Side-chain requirements for a minibinder against chemotaxis protein CheA

A methionine projects from a helix of the Aquisphaera chemotaxis protein CheA, its flexible, nonpolar side chain meeting two helices of a 94-residue minibinder. The structures and binding effects described here all come from computational prediction, and none has been measured.

The target sequence is: MAVSDANSDMFREMFFEEARELLETLDSGLSGDGPPGDSPKRWDPVYRAAHSLKGAAAMVGLAGISQQALAMEKALGQLRTGAAAWGAEISQSLGGQRARLVELIDDEEKRFRAP

The starting binder sequence is: SEEEEIVAELMDQFQDIADELGEMFKSGEATSEEVTAKANELTDFVADAVEETKGWEPQPDLFKHMLKGALKLQKVTPSEHSDLIIKVARTVQQ

Predicted complex (target, then binder):
Amino acid sequence: MAVSDANSDMFREMFFEEARELLETLDSGLSGDGPPGDSPKRWDPVYRAAHSLKGAAAMVGLAGISQQALAMEKALGQLRTGAAAWGAEISQSLGGQRARLVELIDDEEKRFRAP
Amino acid sequence: SEEEEIVAELMDQFQDIADELGEMFKSGEATSEEVTAKANELTDFVADAVEETKGWEPQPDLFKHMLKGALKLQKVTPSEHSDLIIKVARTVQQ
Repeated sequence: MAVSDANSDMFREMFFEEARELLETLDSGLSGDGPPGDSPKRWDPVYRAAHSLKGAAAMVGLAGISQQALAMEKALGQLRTGAAAWGAEISQSLGGQRARLVELIDDEEKRFRAP
Repeated sequence: SEEEEIVAELMDQFQDIADELGEMFKSGEATSEEVTAKANELTDFVADAVEETKGWEPQPDLFKHMLKGALKLQKVTPSEHSDLIIKVARTVQQ
């Protein structure tokens, strides 16, 4: 086995481990009334999770995942700055985007781990 | 072993450069030219370290450290500079 193939697999493994944690942050933050706190700043950890996922996916060449994370990052950015407020329409839209992101990541992880 | 000691030193040196670049992103005081120069310094360091350690048993440990560092650095990297960090990770994998 070539060393570069093992290192590429290691990087993909690191991505899926990171993605798992970031998806948990997104799921927790998008639940119910959103993250704890009374100001738009409460969205910062959720915004950062989308930003991190966008960047990590780009680094491993998973453009579809990166583009979906970018869409979430933009919406969360508006919540983070106070340009938008948490409500039924935004929560439904972000919930759908999170579900699509989960599907994309699950599909890529299945391909990565296939015998 | 001597190879393990050199790899540990290379990890520390990588981390020093990466930390400096990360602080430049966080502070916002550096110009784009200064950021690009520091990022290129990191990429050049990676290329040299990969070549120096080619065939060494601990090289995978070095790669893991550098790829973890690139992932961490991306978290604080503004979108307009993302390509600089992608290049660091790509250079590790060459």

That methionine, M59, lies against Q74 on helix 3 of the binder and I85 and I86 on helix 4. Nearby, the target's N7, M10, F11, M14 and A56 form a mostly nonpolar surface covered by binder residues F63, K64, L67, K68, L71, A89 and Q93. Binder K75 forms a salt bridge with target E18, while the binder's T77 backbone and S79 make hydrogen bonds to target H51 and K54, respectively. Each candidate is made from, and compared with, the best design so far, called the parent.

The T77S mutation, in the loop between binder helices 3 and 4, scores above the starting design. Threonine bonds to target H51 through its backbone alone, whereas serine keeps that bond and adds one from its side chain. Without threonine's methyl group, the hydroxyl may turn more freely toward the histidine. Packing also shifts: binder F63, K64 and A70 gain contact with target F11, M14 and M59, respectively, while binder L71 leaves F11 and M14 and A89 leaves F11. This candidate becomes the parent.

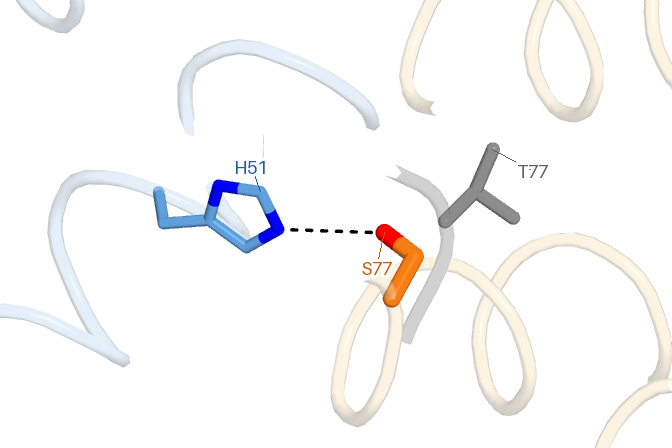
T77S beside target H51, with the old side chain in gray, the new one in orange and the target in blue. In every panel, a dashed line is a polar contact in that particular model; the text goes by what most predictions agree on, which may be fewer bonds.

Together, A89V and R90Y on helix 4 give a large predicted loss. Both original residues rest on target M59, and the candidate has no reliably modelled binding position. A branched valine and an aromatic ring may crowd the methionine, but their effects cannot be separated. The parent is retained.

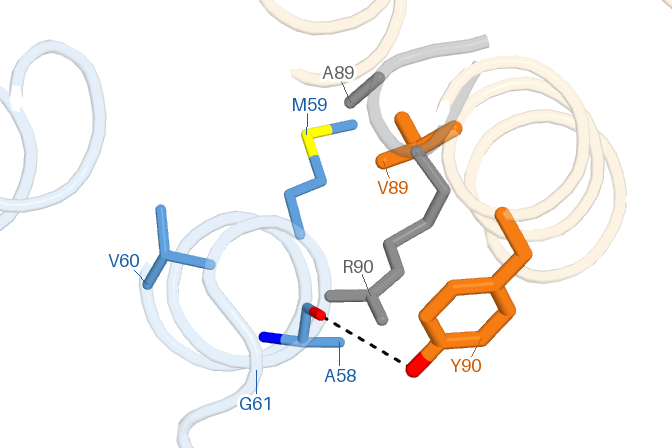
A89V and R90Y with target A58, M59, V60 and G61.

With S79N, near the start of helix 4, the candidate is expected to be a much weaker binder. The parent's serine forms a hydrogen bond with target K54. Asparagine's larger amide may fit that space poorly, although the complex is too uncertain to show what it does.

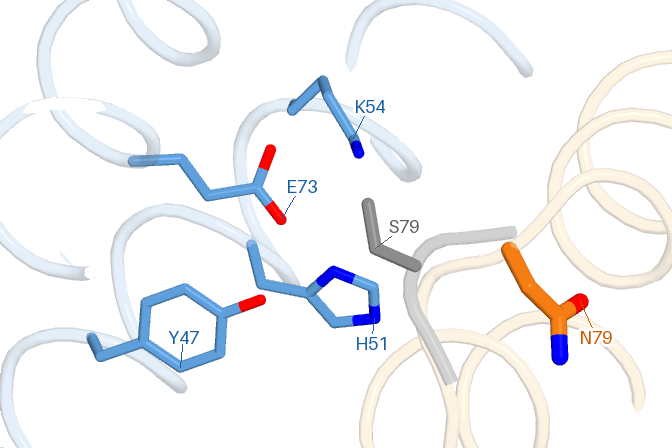
S79N laid onto the parent's pose, with target Y47, H51, K54 and E73.

I86S, also on helix 4, scores far below the parent. Isoleucine covers target G55, A58 and M59, while serine makes no lasting contact with the target. Hydrogen bonds from binder Q74 and the S77 side chain to target H51 disappear as well, suggesting that nonpolar packing here helps hold the polar contacts in register.

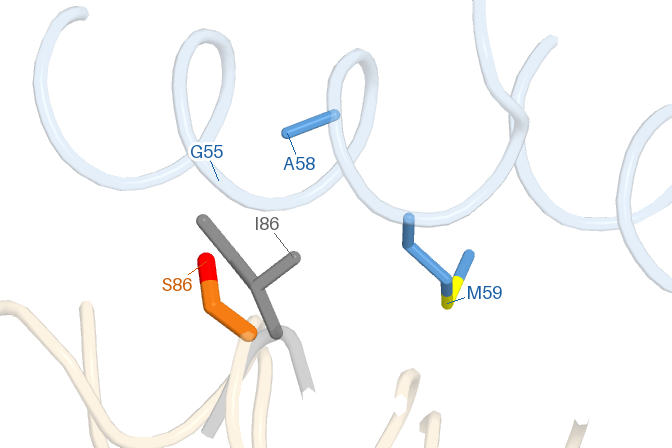
I86S with target G55, A58 and M59.

On helix 3, A70L brings a predicted loss. Leucine touches target M59 as alanine does, but binder L71 and I86 lose their hold on that methionine, and I86 also leaves target G55. The larger side chain appears to displace its neighbours, a cost that new contacts with target S52 and E73 do not repay.

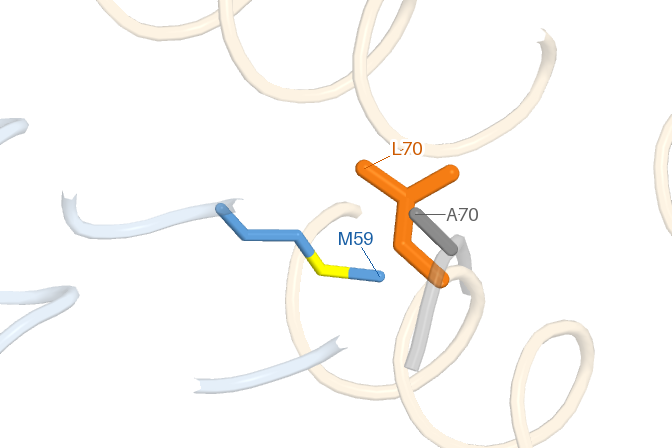
A70L beside target M59.

A70V, at the same position, scores far below the parent. Valine also reaches target M59, and binder L71 again loses it, while binder F63 and K64 part from target F11 and M14. Valine is smaller than leucine, so bulk alone cannot explain the greater loss. Its branching next to the backbone, generally unfavourable in a helix, may contribute.

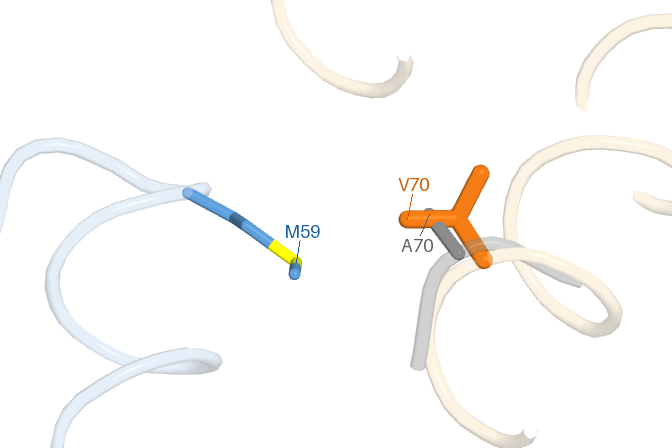
A70V beside target M59.

The R90T candidate, altered on helix 4, is expected to be a weaker binder. Arginine lies along target M59, whereas threonine only grazes it and the adjacent A58. The long aliphatic stem of arginine probably supplies packing that a short side chain cannot.

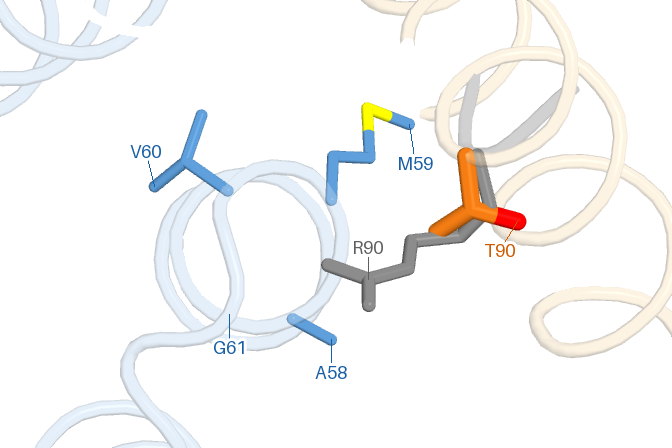
R90T with target A58, M59, V60 and G61.

In the loop, S77L produces a large predicted loss. The backbone bond to target H51 survives, but leucine has no hydroxyl to make the side-chain bond. Binder Q74 also loses its bond to the H51 backbone, and binder A70 and I86 separate from target M59 and G55, so the disturbance seems to spread beyond the loop.

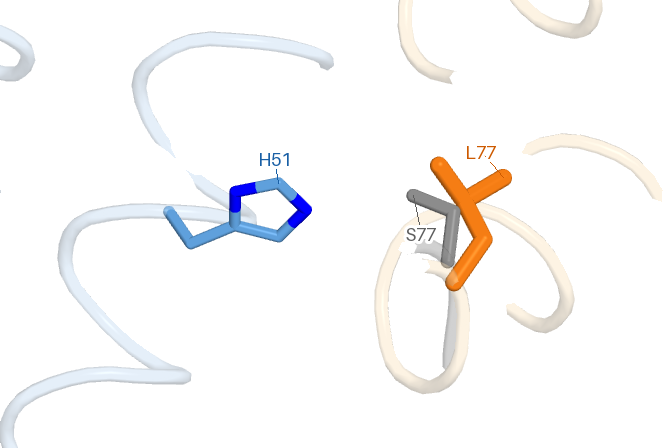
S77L beside target H51.

The helix 4 pair R90S and Q93I scores below the parent. Serine gives up arginine's packing against target M59. Isoleucine keeps glutamine's contact with target F11 and adds target S8, but cannot reproduce its hydrogen bond to the M59 backbone. Elsewhere, binder L71 and A89 gain F11 as F63 leaves it, and A70 and L71 lose M59. Poorer coverage of the methionine is a plausible cause, though it cannot be assigned to either mutation alone.

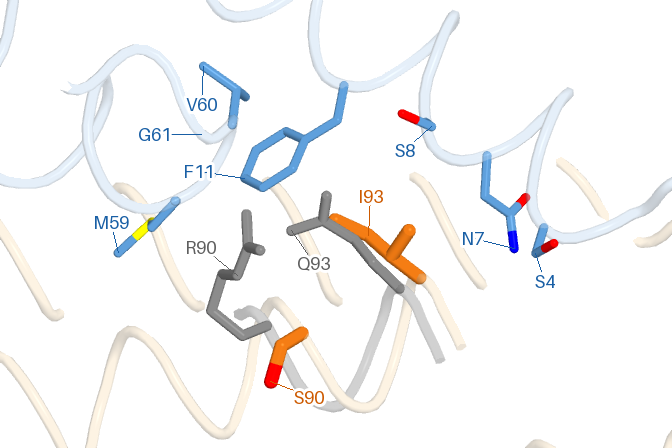
R90S and Q93I with target residues including S8, F11 and M59.

Q74L, on helix 3, is expected to make a much weaker binder. Glutamine packs against target H51, G55 and M59 and exchanges hydrogen bonds with H51, involving the backbone of each. Leucine lies against target G55, A56 and M59 but loses the histidine. Although binder S79 picks up a bond to H51, this apparently cannot replace the anchoring that glutamine provides.

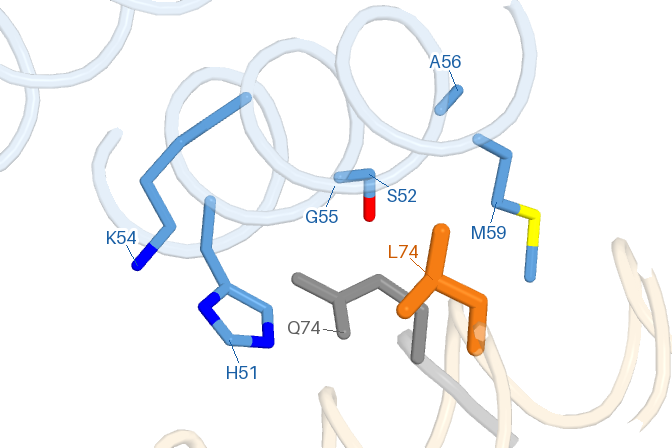
Q74L with target H51, S52, K54, G55, A56 and M59.

At the next position on helix 3, K75H scores far below the parent. Lysine forms the salt bridge to target E18 and bonds through its backbone to target R48. With histidine, no dependable arrangement of the complex emerges. Being shorter and mostly uncharged at neutral pH, histidine is probably a poor partner for the glutamate.

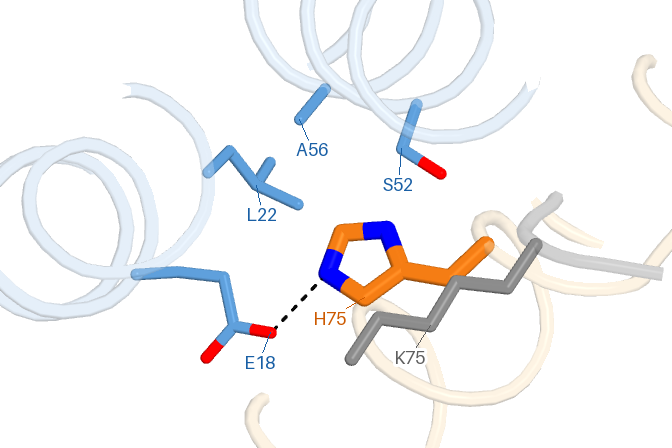
K75H with target E18, L22, S52 and A56.

The loop mutation S77A leads to a large predicted loss. Alanine keeps the backbone bond to target H51 and lacks the side-chain bond. Binder I86 also leaves target G55, while binder S79 gains a bond to target Y47. Since small alanine and bulky leucine both fare badly, serine's advantage most likely comes from a well-placed hydroxyl more than from its size.

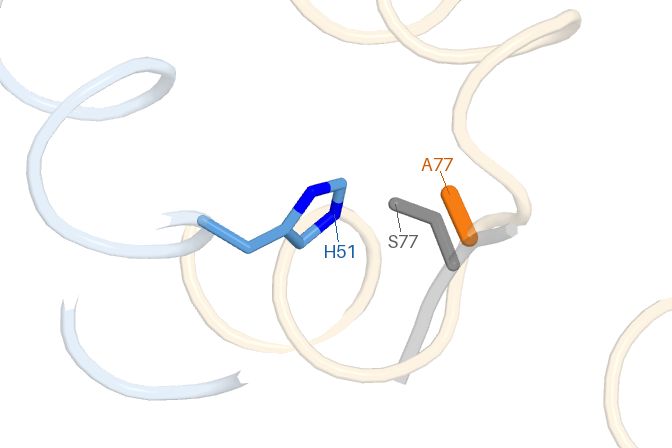
S77A beside target H51.

K75E reverses a charge on helix 3 and scores far below the parent. The backbone bond to target R48 persists, but the salt bridge is gone, and glutamate presumably repels target E18. Contacts from binder Q74, I86 and R90 to the target's H51 backbone, G55 and M59 are also lost. Together with K75H, this points to a need for positive charge here.

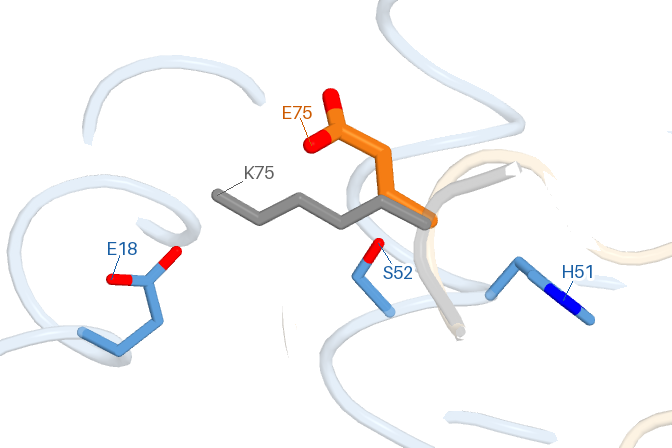
K75E with target E18, H51 and S52.

With L67I on helix 3, a much weaker binder is expected. Leucine sits against target F11 and M14, and the isoleucine candidate cannot be placed on the target with confidence. The two side chains are isomers, which suggests that shape matters, perhaps because branching nearer the backbone fits this surface poorly.

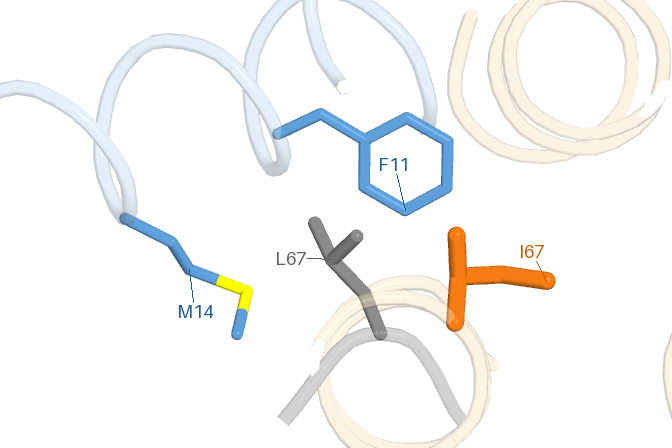
L67I laid onto the parent's pose, with target F11 and M14.

Combining F63L on helix 3 with I86V on helix 4 yields a predicted gain. Leucine retains phenylalanine's contacts with target N7 and F11, and valine retains target A58 and M59 while giving up G55. Both side chains become smaller and stay nonpolar, but the contacts do not explain the improvement, and neither mutation can be credited alone. Both join S77 in the new parent.

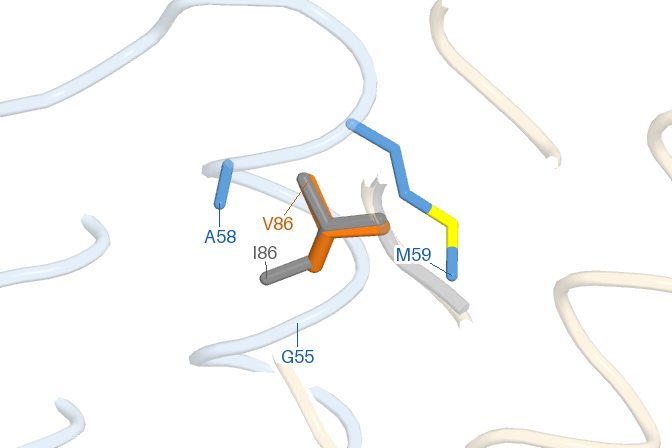
I86V with target G55, A58 and M59.

M11K, on the binder's helix 1, scores below this parent. Neither methionine nor lysine is in sustained contact with the target. Even so, binder L63 and K64 lose target F11 and M14, and binder K75 loses its bond to target R48, while binder Q74 gains one to target H51. An indirect effect on the packing of the binder's own helices is possible.

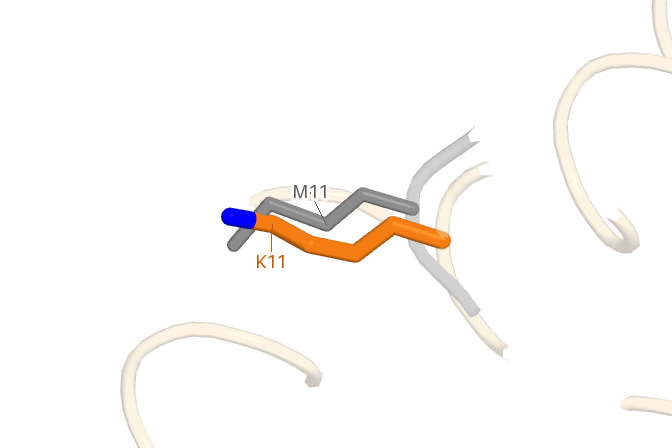
M11K on the binder, with no target residue close enough to be drawn.

The helix 3 mutation L67F is expected to give a stronger binder. Phenylalanine preserves leucine's contacts with target F11 and M14 and extends to M59 and V60. Its broad, flat ring appears to bridge nonpolar patches on two target helices, a reach that the aliphatic residues tried here would lack. F67 is carried forward in the parent.

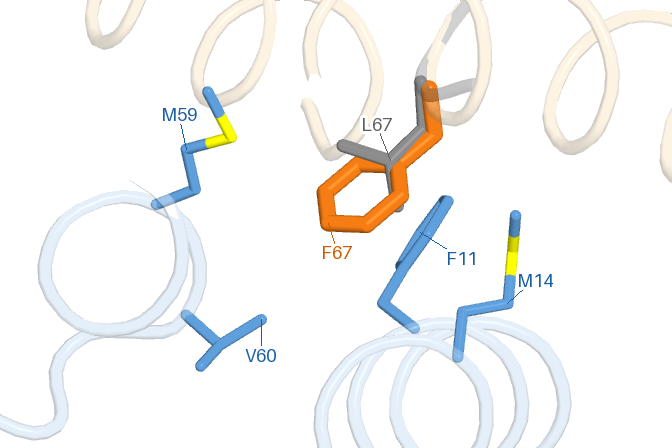
L67F with target F11, M14, M59 and V60.

Introduced together on helix 4, S79E and I85V cause a large predicted loss. In the parent, S79 only brushes target Y47, H51, K54 and E73, and I85 has only marginal contact with target M59. The candidate's placement is uncertain. Glutamate may be too large, as asparagine may be, or may repel E73, but a contribution from I85V cannot be excluded.

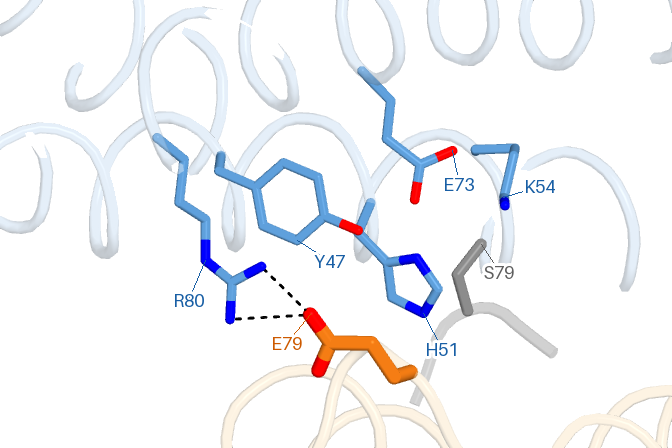
S79E with target Y47, H51, K54, E73 and R80.

A70Y, on helix 3, scores below the parent. Tyrosine keeps alanine's contact with target M59, but binder L71 loses that residue and binder Q74 no longer packs against target H51. New contacts from binder S82 to target K54 and from binder I85 to M59 do not appear to compensate. Every larger residue tried at position 70 separates L71 from the methionine, which suggests that alanine leaves room for its neighbour.

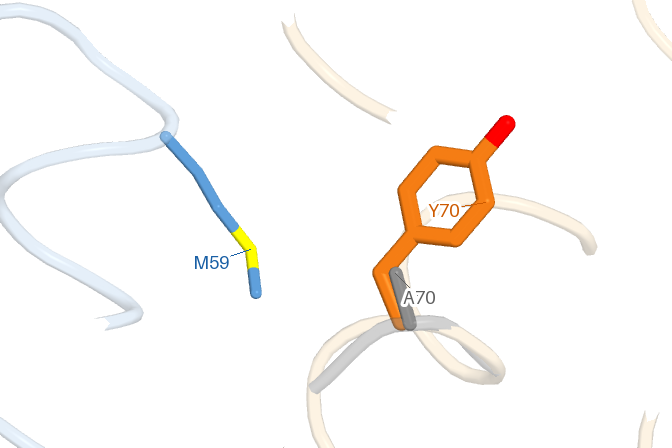
A70Y beside target M59.

The best design overall carries F63L, L67F, T77S and I86V. It scores far above the starting design, and its interface is predicted with confidence.

Its sequence is: SEEEEIVAELMDQFQDIADELGEMFKSGEATSEEVTAKANELTDFVADAVEETKGWEPQPDLLKHMFKGALKLQKVSPSEHSDLIVKVARTVQQ

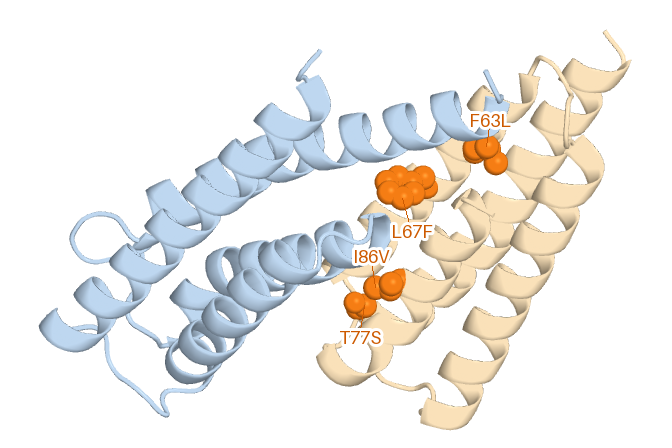
The whole final complex, with the target in pale blue, the binder in pale orange and the side chains that differ from the start as orange spheres.

The predictions favour a binder that closely surrounds target M59 and continues that nonpolar cover across target F11 and M14. An aromatic ring at binder position 67 spans both regions. Around the methionine, the preferred arrangement has a small alanine at 70 beside L71, a nonpolar residue at 86 and a long arginine at 90, with R90 and Q93 also bonding to the M59 backbone in the final model. Leucine at 63 and valine at 86 are supported only as a pair. On the polar side of the site, the models favour glutamine at 74 and serine at 77 for hydrogen bonds to target H51, and a positively charged lysine at 75 opposite target E18.

The same predictions argue against enlarging binder position 70, placing a side chain branched next to the backbone at 67, shortening 90 or putting a small polar residue at 86. They also disfavour nonpolar replacements at 74 and 77 and removal of the positive charge at 75. On narrower evidence, serine is best kept at 79, as is the binder's methionine at 11, even though it lies away from the interface.